A binder for this site on the YtkA-like domain-containing protein from Staphylococcaceae faced a problem of mixed chemistry. Across the strands and loops, leucine, isoleucine and methionine lay among histidines, threonines and acidic residues. Covering such a surface buries nonpolar groups, which is favorable, but also strips water from polar groups, which then need new partners.

The target's sequence was: MGIIAGCSNEEEPAEMNHDHASEDEVRSLEVDLEVPETAASGETVEFTAHVHSNGEDVPDADSVMFEVLQGEESLEKIEAEHDENGNYTIEHAFDEAGTYTVISHVDAFQLHTMPQKDITVE

The starting binder, a nanobody of 118 residues, was: QVQLVESGGGMVQPGGSLRLSCAASGFFIRFYHLSWVRRAPGKGPEWVSTIWYDGSRTNYADSVKGRFTISRDNAKNTLYLQMNSLKPEDTALYYCAAGQDPYVYEHWGQGTQVTVSS

All structures and binding effects described here were computed, not measured. Residues are numbered sequentially along each chain, not by an antibody scheme. Each mutant was made from the parent, meaning the best design at that point, and compared with it.

Modeling suggested that, upon D101S in CDR3, the third binding loop, the binder gained affinity. Asp101 had rested against the target's Thr113, whereas serine formed a hydrogen bond with it, and the binder shifted its position. A small hydroxyl group plausibly suited the threonine better than a carboxylate, which is costly to take out of water. This mutant became the parent.

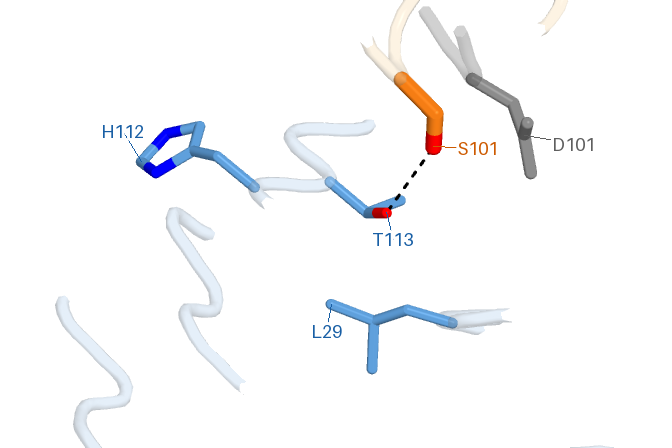
D101S is shown beside the target's Leu29, His112 and Thr113, with the old side chain gray, the new one orange and target residues blue. Only one of the repeated predictions is pictured each time, with dashes for its possible hydrogen bonds; the description keeps to bonds found in a majority of the models.

The Y53N mutant, in CDR2, looked like a far worse binder than the parent in the predictions. Tyr53 had lain against the target's His105, His112 and Met114, while asparagine reached only Met114. The broad aromatic ring apparently spanned a patch that a short amide could not cover, and Tyr53 stayed.

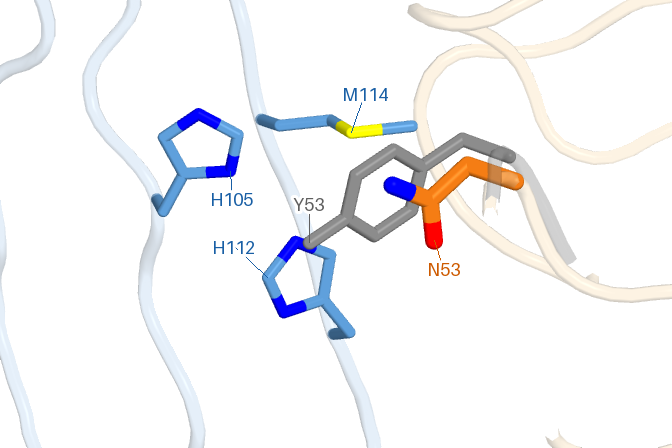
Y53N is shown with the target's His105, His112 and Met114.

With S101V, the binder was predicted to bind far less avidly. Ser101 had been hydrogen-bonded to the target's Thr113, but the mutant could not be placed reliably, so its contacts were unknown. Valine lacks a hydroxyl and branches close to the backbone, and either feature might have been responsible.

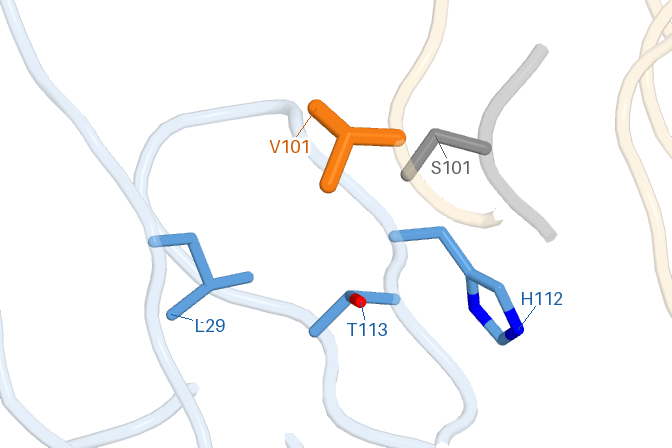
S101V is shown with the target's Leu29, His112 and Thr113.

Taken alone, Q100W in CDR3 was expected to make binding much less tight. Like glutamine, tryptophan made a backbone-to-backbone hydrogen bond with the target's Met114 and lay against Met114 and Pro115. The losses appeared elsewhere: as the binder moved, its Tyr53 left the target's His105, and its Ser101 lost the bond to Thr113. The bulky indole seemed to preserve its own contacts at the expense of others.

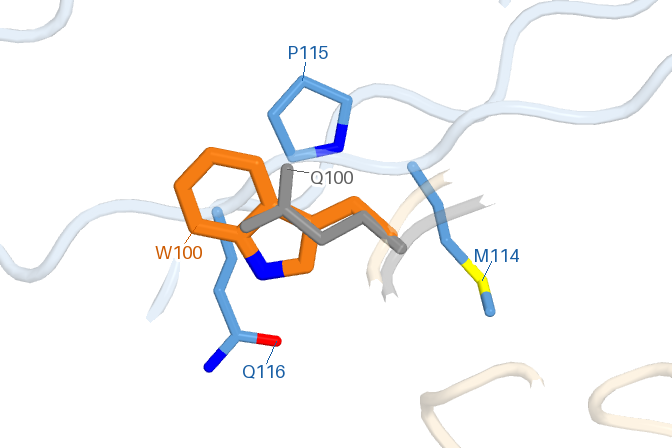
Q100W is shown with the target's Met114, Pro115 and Gln116.

The S101L mutant's computed affinity sank far below the parent's. Leucine touched the target's Thr113 but could not replace serine's hydrogen bond. Next door, the binder's Gln100 lost its backbone bond to the target's Met114 and its contact with Pro115, suggesting that the larger side chain had displaced this stretch of CDR3.

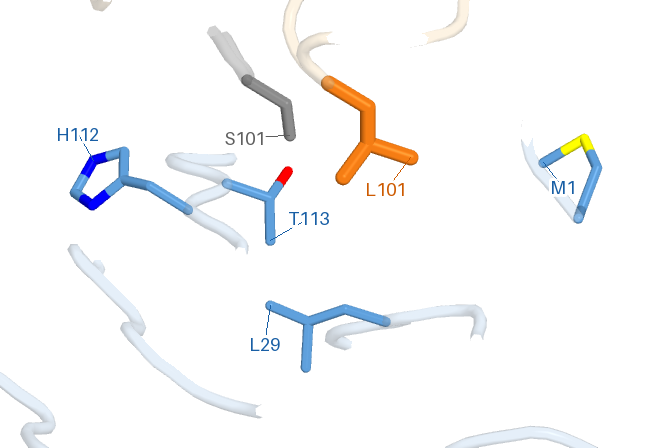
S101L is shown with the target's Leu29, His112 and Thr113.

Modeling suggested that, upon R57H in CDR2, the binder roughly retained its affinity. Arg57 had bonded to the backbone of the target's Gln110 in the starting design, but only grazed that residue in the parent. Histidine made no lasting contact. There was probably little to lose here, and the parent was kept.

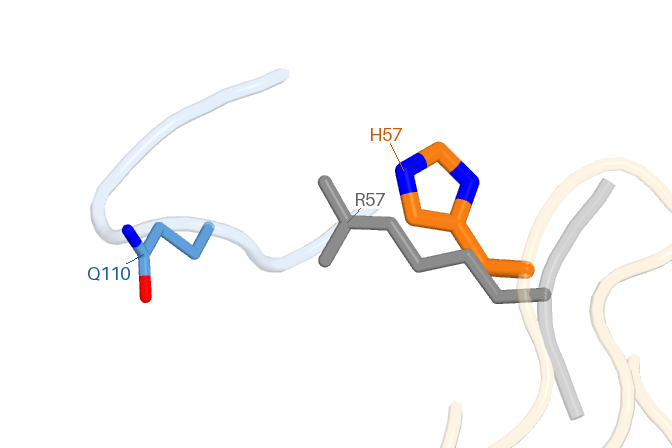
R57H is shown near the target's Gln110.

The H33T mutant, in CDR1, looked like a much poorer binder than the parent when modeled. His33 had pressed against the target's His112 and hydrogen-bonded to its backbone, whereas threonine merely brushed Met114. The binder resettled, bringing its Gln100 to the target's Gln116 and its Pro102 to Leu111, but its Ser101 lost the bond to Thr113 and its Tyr103 left Leu111. The new contacts apparently could not make up for those surrendered.

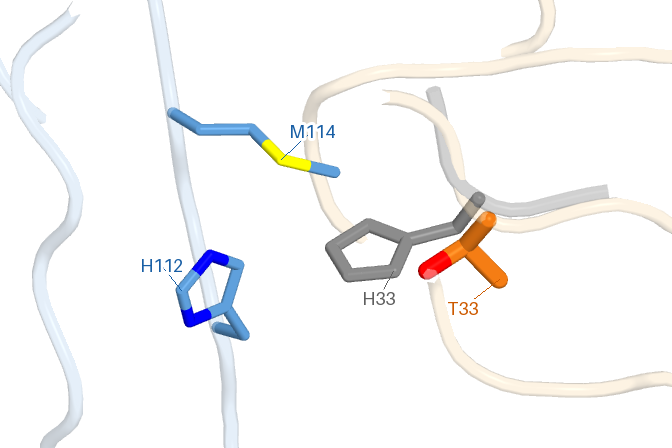
H33T is shown with the target's His112 and Met114.

With S101N, the binder was expected to bind less avidly. Asparagine rested on the target's Thr113 without serine's hydrogen bond, although the binder's Tyr103 gained a bond to the backbone of the target's Leu29. The predicted penalty was milder than for valine or leucine, so polarity may have helped, but only serine had been seen to bond with Thr113.

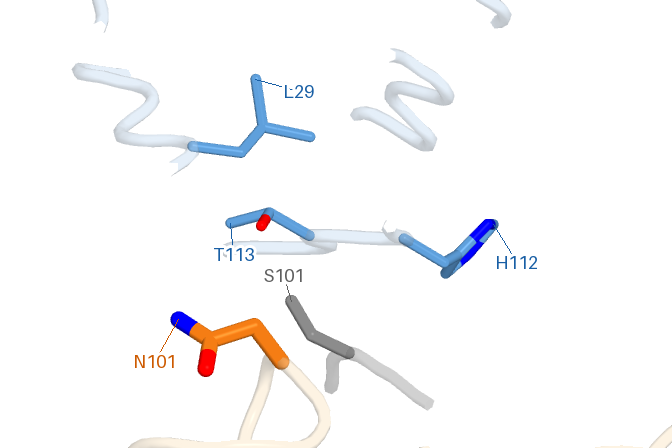
S101N is shown with the target's Leu29, His112 and Thr113.

Taken alone, Y105W in CDR3 was predicted to leave binding about as tight as before. Tyr105 had no persistent partner, and tryptophan only skimmed the target's Ile3 and Ile4. The larger ring seemed to bury little extra surface, and the parent still carried D101S alone.

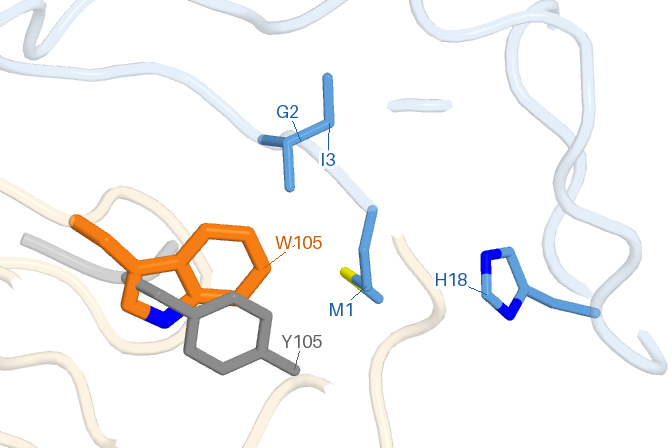
Y105W is shown with the target's Met1, Gly2, Ile3 and His18.

The H33D mutant's predicted affinity rose above the parent's. Where His33 had lain against the target's His112 and bonded to its backbone, aspartate bonded to its side chain. A carboxylate is a good acceptor for an imidazole NH, which may explain why aspartate served where threonine had not. Wider rearrangements could also have contributed. The binder's Arg30 traded its bond to the backbone of the target's Glu72 for contact with Leu69, and its Trp52 reached Asp107. Its Gln100 left Pro115 and bonded to Gln116, while its Tyr103 left Leu111. The new parent carried D101S and H33D.

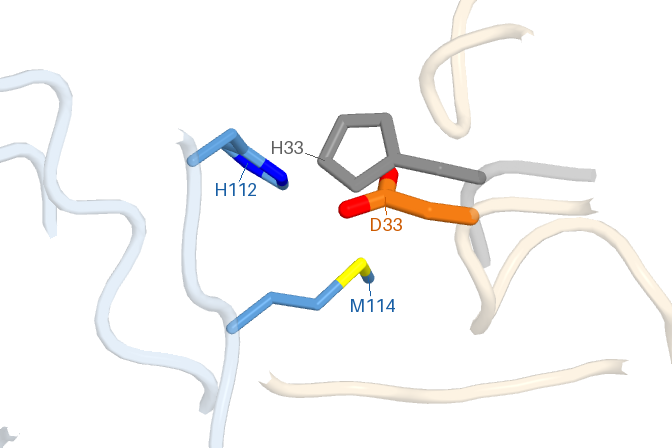
H33D is shown with the target's His112 and Met114.

Modeling suggested that, upon P102L in CDR3, the binder lost a great deal of affinity. Pro102 had nestled against the target's Leu111, His112 and Thr113. Leucine kept the first two and added a backbone bond with His112, but gave up Thr113. Contacts with the target's Pro13 appeared, while the binder's Arg30, Trp52 and Tyr103 parted from Leu69, Asp107 and Val26, respectively. Proline's rigid ring may have held the loop in a shape worth more than an added hydrogen bond.

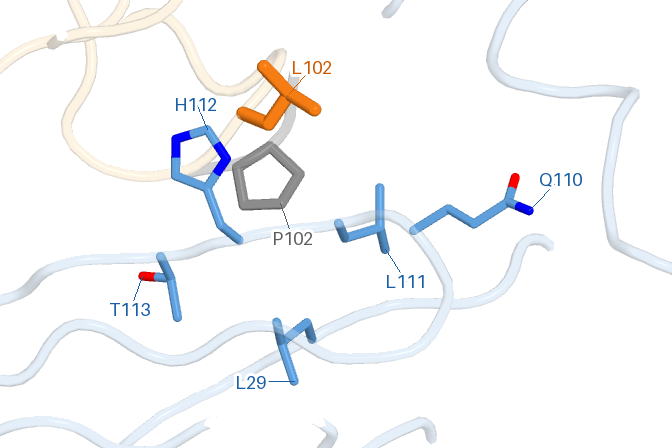
P102L is shown with the target's Leu29, Gln110, Leu111, His112 and Thr113.

The Y103T mutant looked, by computation, like a far weaker binder than the parent. Tyr103 had reached from CDR3 to the target's His18, His20 and Val26, and bonded to the backbone of Arg27. Threonine, presumably too short, held none of these. The binder's neighboring Pro102 also slipped off the target's His112 and Thr113.

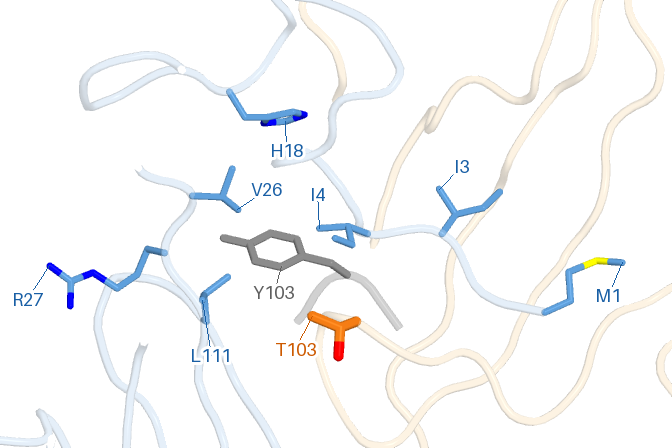
Y103T is shown with the target's His18, Val26, Arg27 and Leu111.

With Y105L, the binder was predicted to bind much less avidly. Tyr105 had only grazed the target's Ile3, Ile4 and Ala5 in this parent, and leucine found no stable partner, so the direct contacts explained little. Elsewhere, the binder's Asp33 lost its bond to the target's His112, and its Pro102 no longer rested on that histidine. Since tryptophan had been tolerated in the earlier parent, an aromatic ring here may have supported the loop.

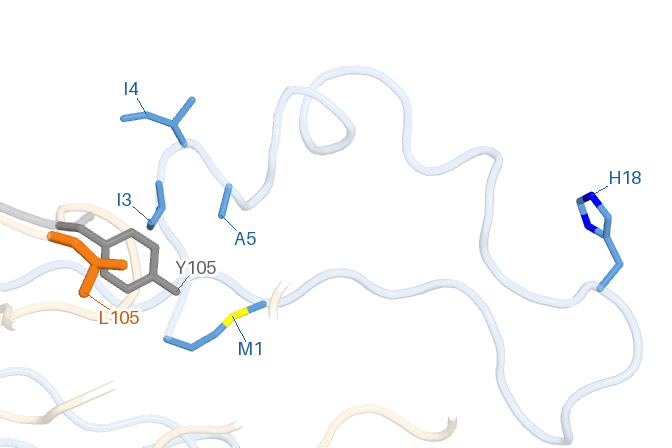
Y105L is shown with the target's Ile3, Ile4, Ala5 and His18.

Taken alone, F28K in CDR1 was expected to leave binding about as tight as the parent's. Both phenylalanine and lysine lay against the target's Glu72, and no salt bridge appeared despite the new positive charge. The contact seemed not to require a ring, but the substitution was not carried forward.

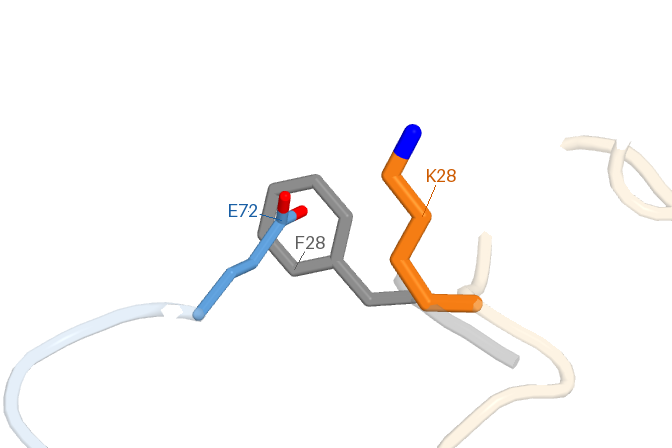
F28K is shown beside the target's Glu72.

The V104T mutant's modeled affinity fell far below the parent's. Val104, in CDR3, had touched the target's Ile3, whereas threonine made no lasting contact. The two are nearly the same shape, so exchanging a methyl for a hydroxyl probably spoiled a nonpolar contact. The binder's Arg30 also left the target's Leu69, but that had happened with F28K at no evident cost.

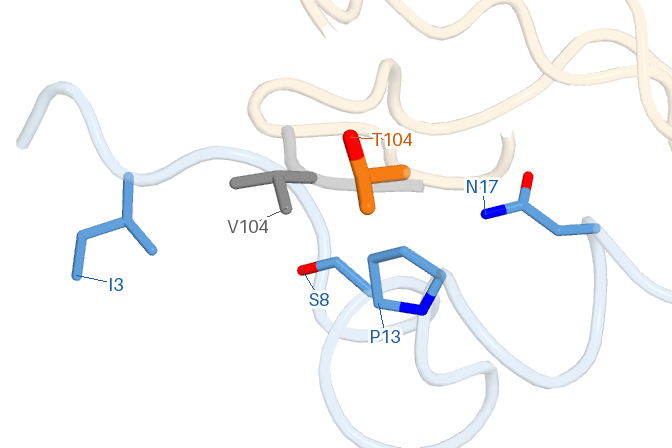
V104T is shown with the target's Ile3, Ser8, Pro13 and Asn17.

Modeling suggested that, upon W52Y in CDR2, the binder gained affinity. Trp52 had touched the target's Asp107, Leu111 and His112, while tyrosine kept only His112. The contacts did not explain the gain, though the smaller ring may have let the binder settle more comfortably. The substitution was kept.

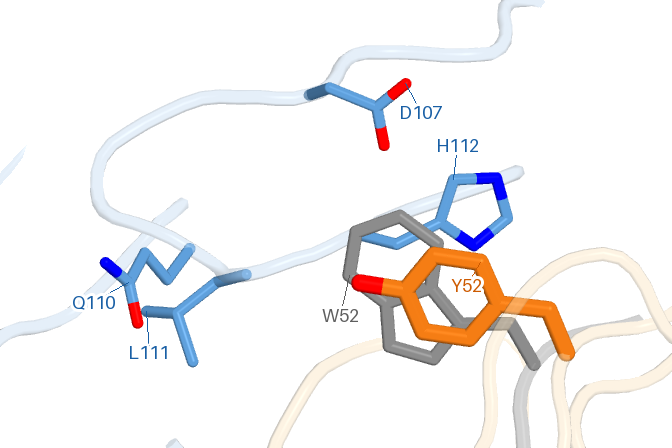
W52Y is shown with the target's Asp107, Gln110, Leu111 and His112.

The best design thus combined H33D, W52Y and D101S. It was predicted to bind far better than the starting nanobody, and its interface was modeled with confidence.

Its sequence was: QVQLVESGGGMVQPGGSLRLSCAASGFFIRFYDLSWVRRAPGKGPEWVSTIYYDGSRTNYADSVKGRFTISRDNAKNTLYLQMNSLKPEDTALYYCAAGQSPYVYEHWGQGTQVTVSS

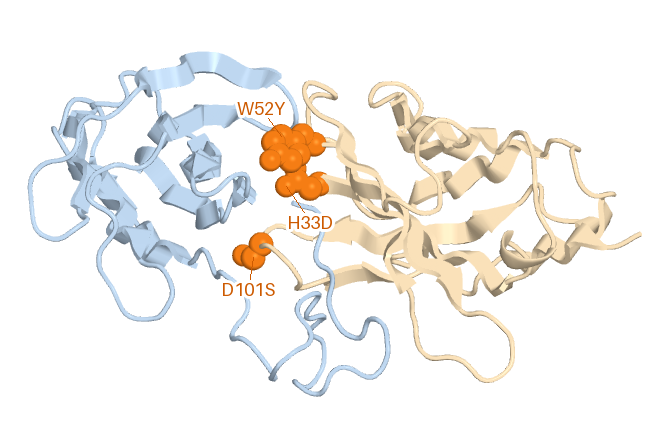
The whole final complex is shown with the target pale blue, the binder pale orange and the side chains from H33D, W52Y and D101S as orange spheres.

The predictions favored a binder built around the target's stretch from Leu111 to Gln116, especially His112. The binder surrounded that histidine with a hydrogen-bonding aspartate at 33, tyrosines at 52 and 53, and a proline at 102, while its Gln100 held the target's Met114 and Gln116. Serine was the preferred residue at binder position 101, although its bond to Thr113 was not among the final contacts. Around this center, the binder's Phe31 covered the target's Leu69 and Ile103, and its Arg30 formed a salt bridge with Glu67, but neither was varied. CDR3 fared best with tyrosine at 103, nonpolar valine at 104 and an aromatic ring at 105, whereas positions 28 and 57 each tolerated the one substitution tried. The predictions disfavored giving up the rings at 53, 102, 103 or 105, placing threonine at 33 or 104, and adding bulk at 100 or 101.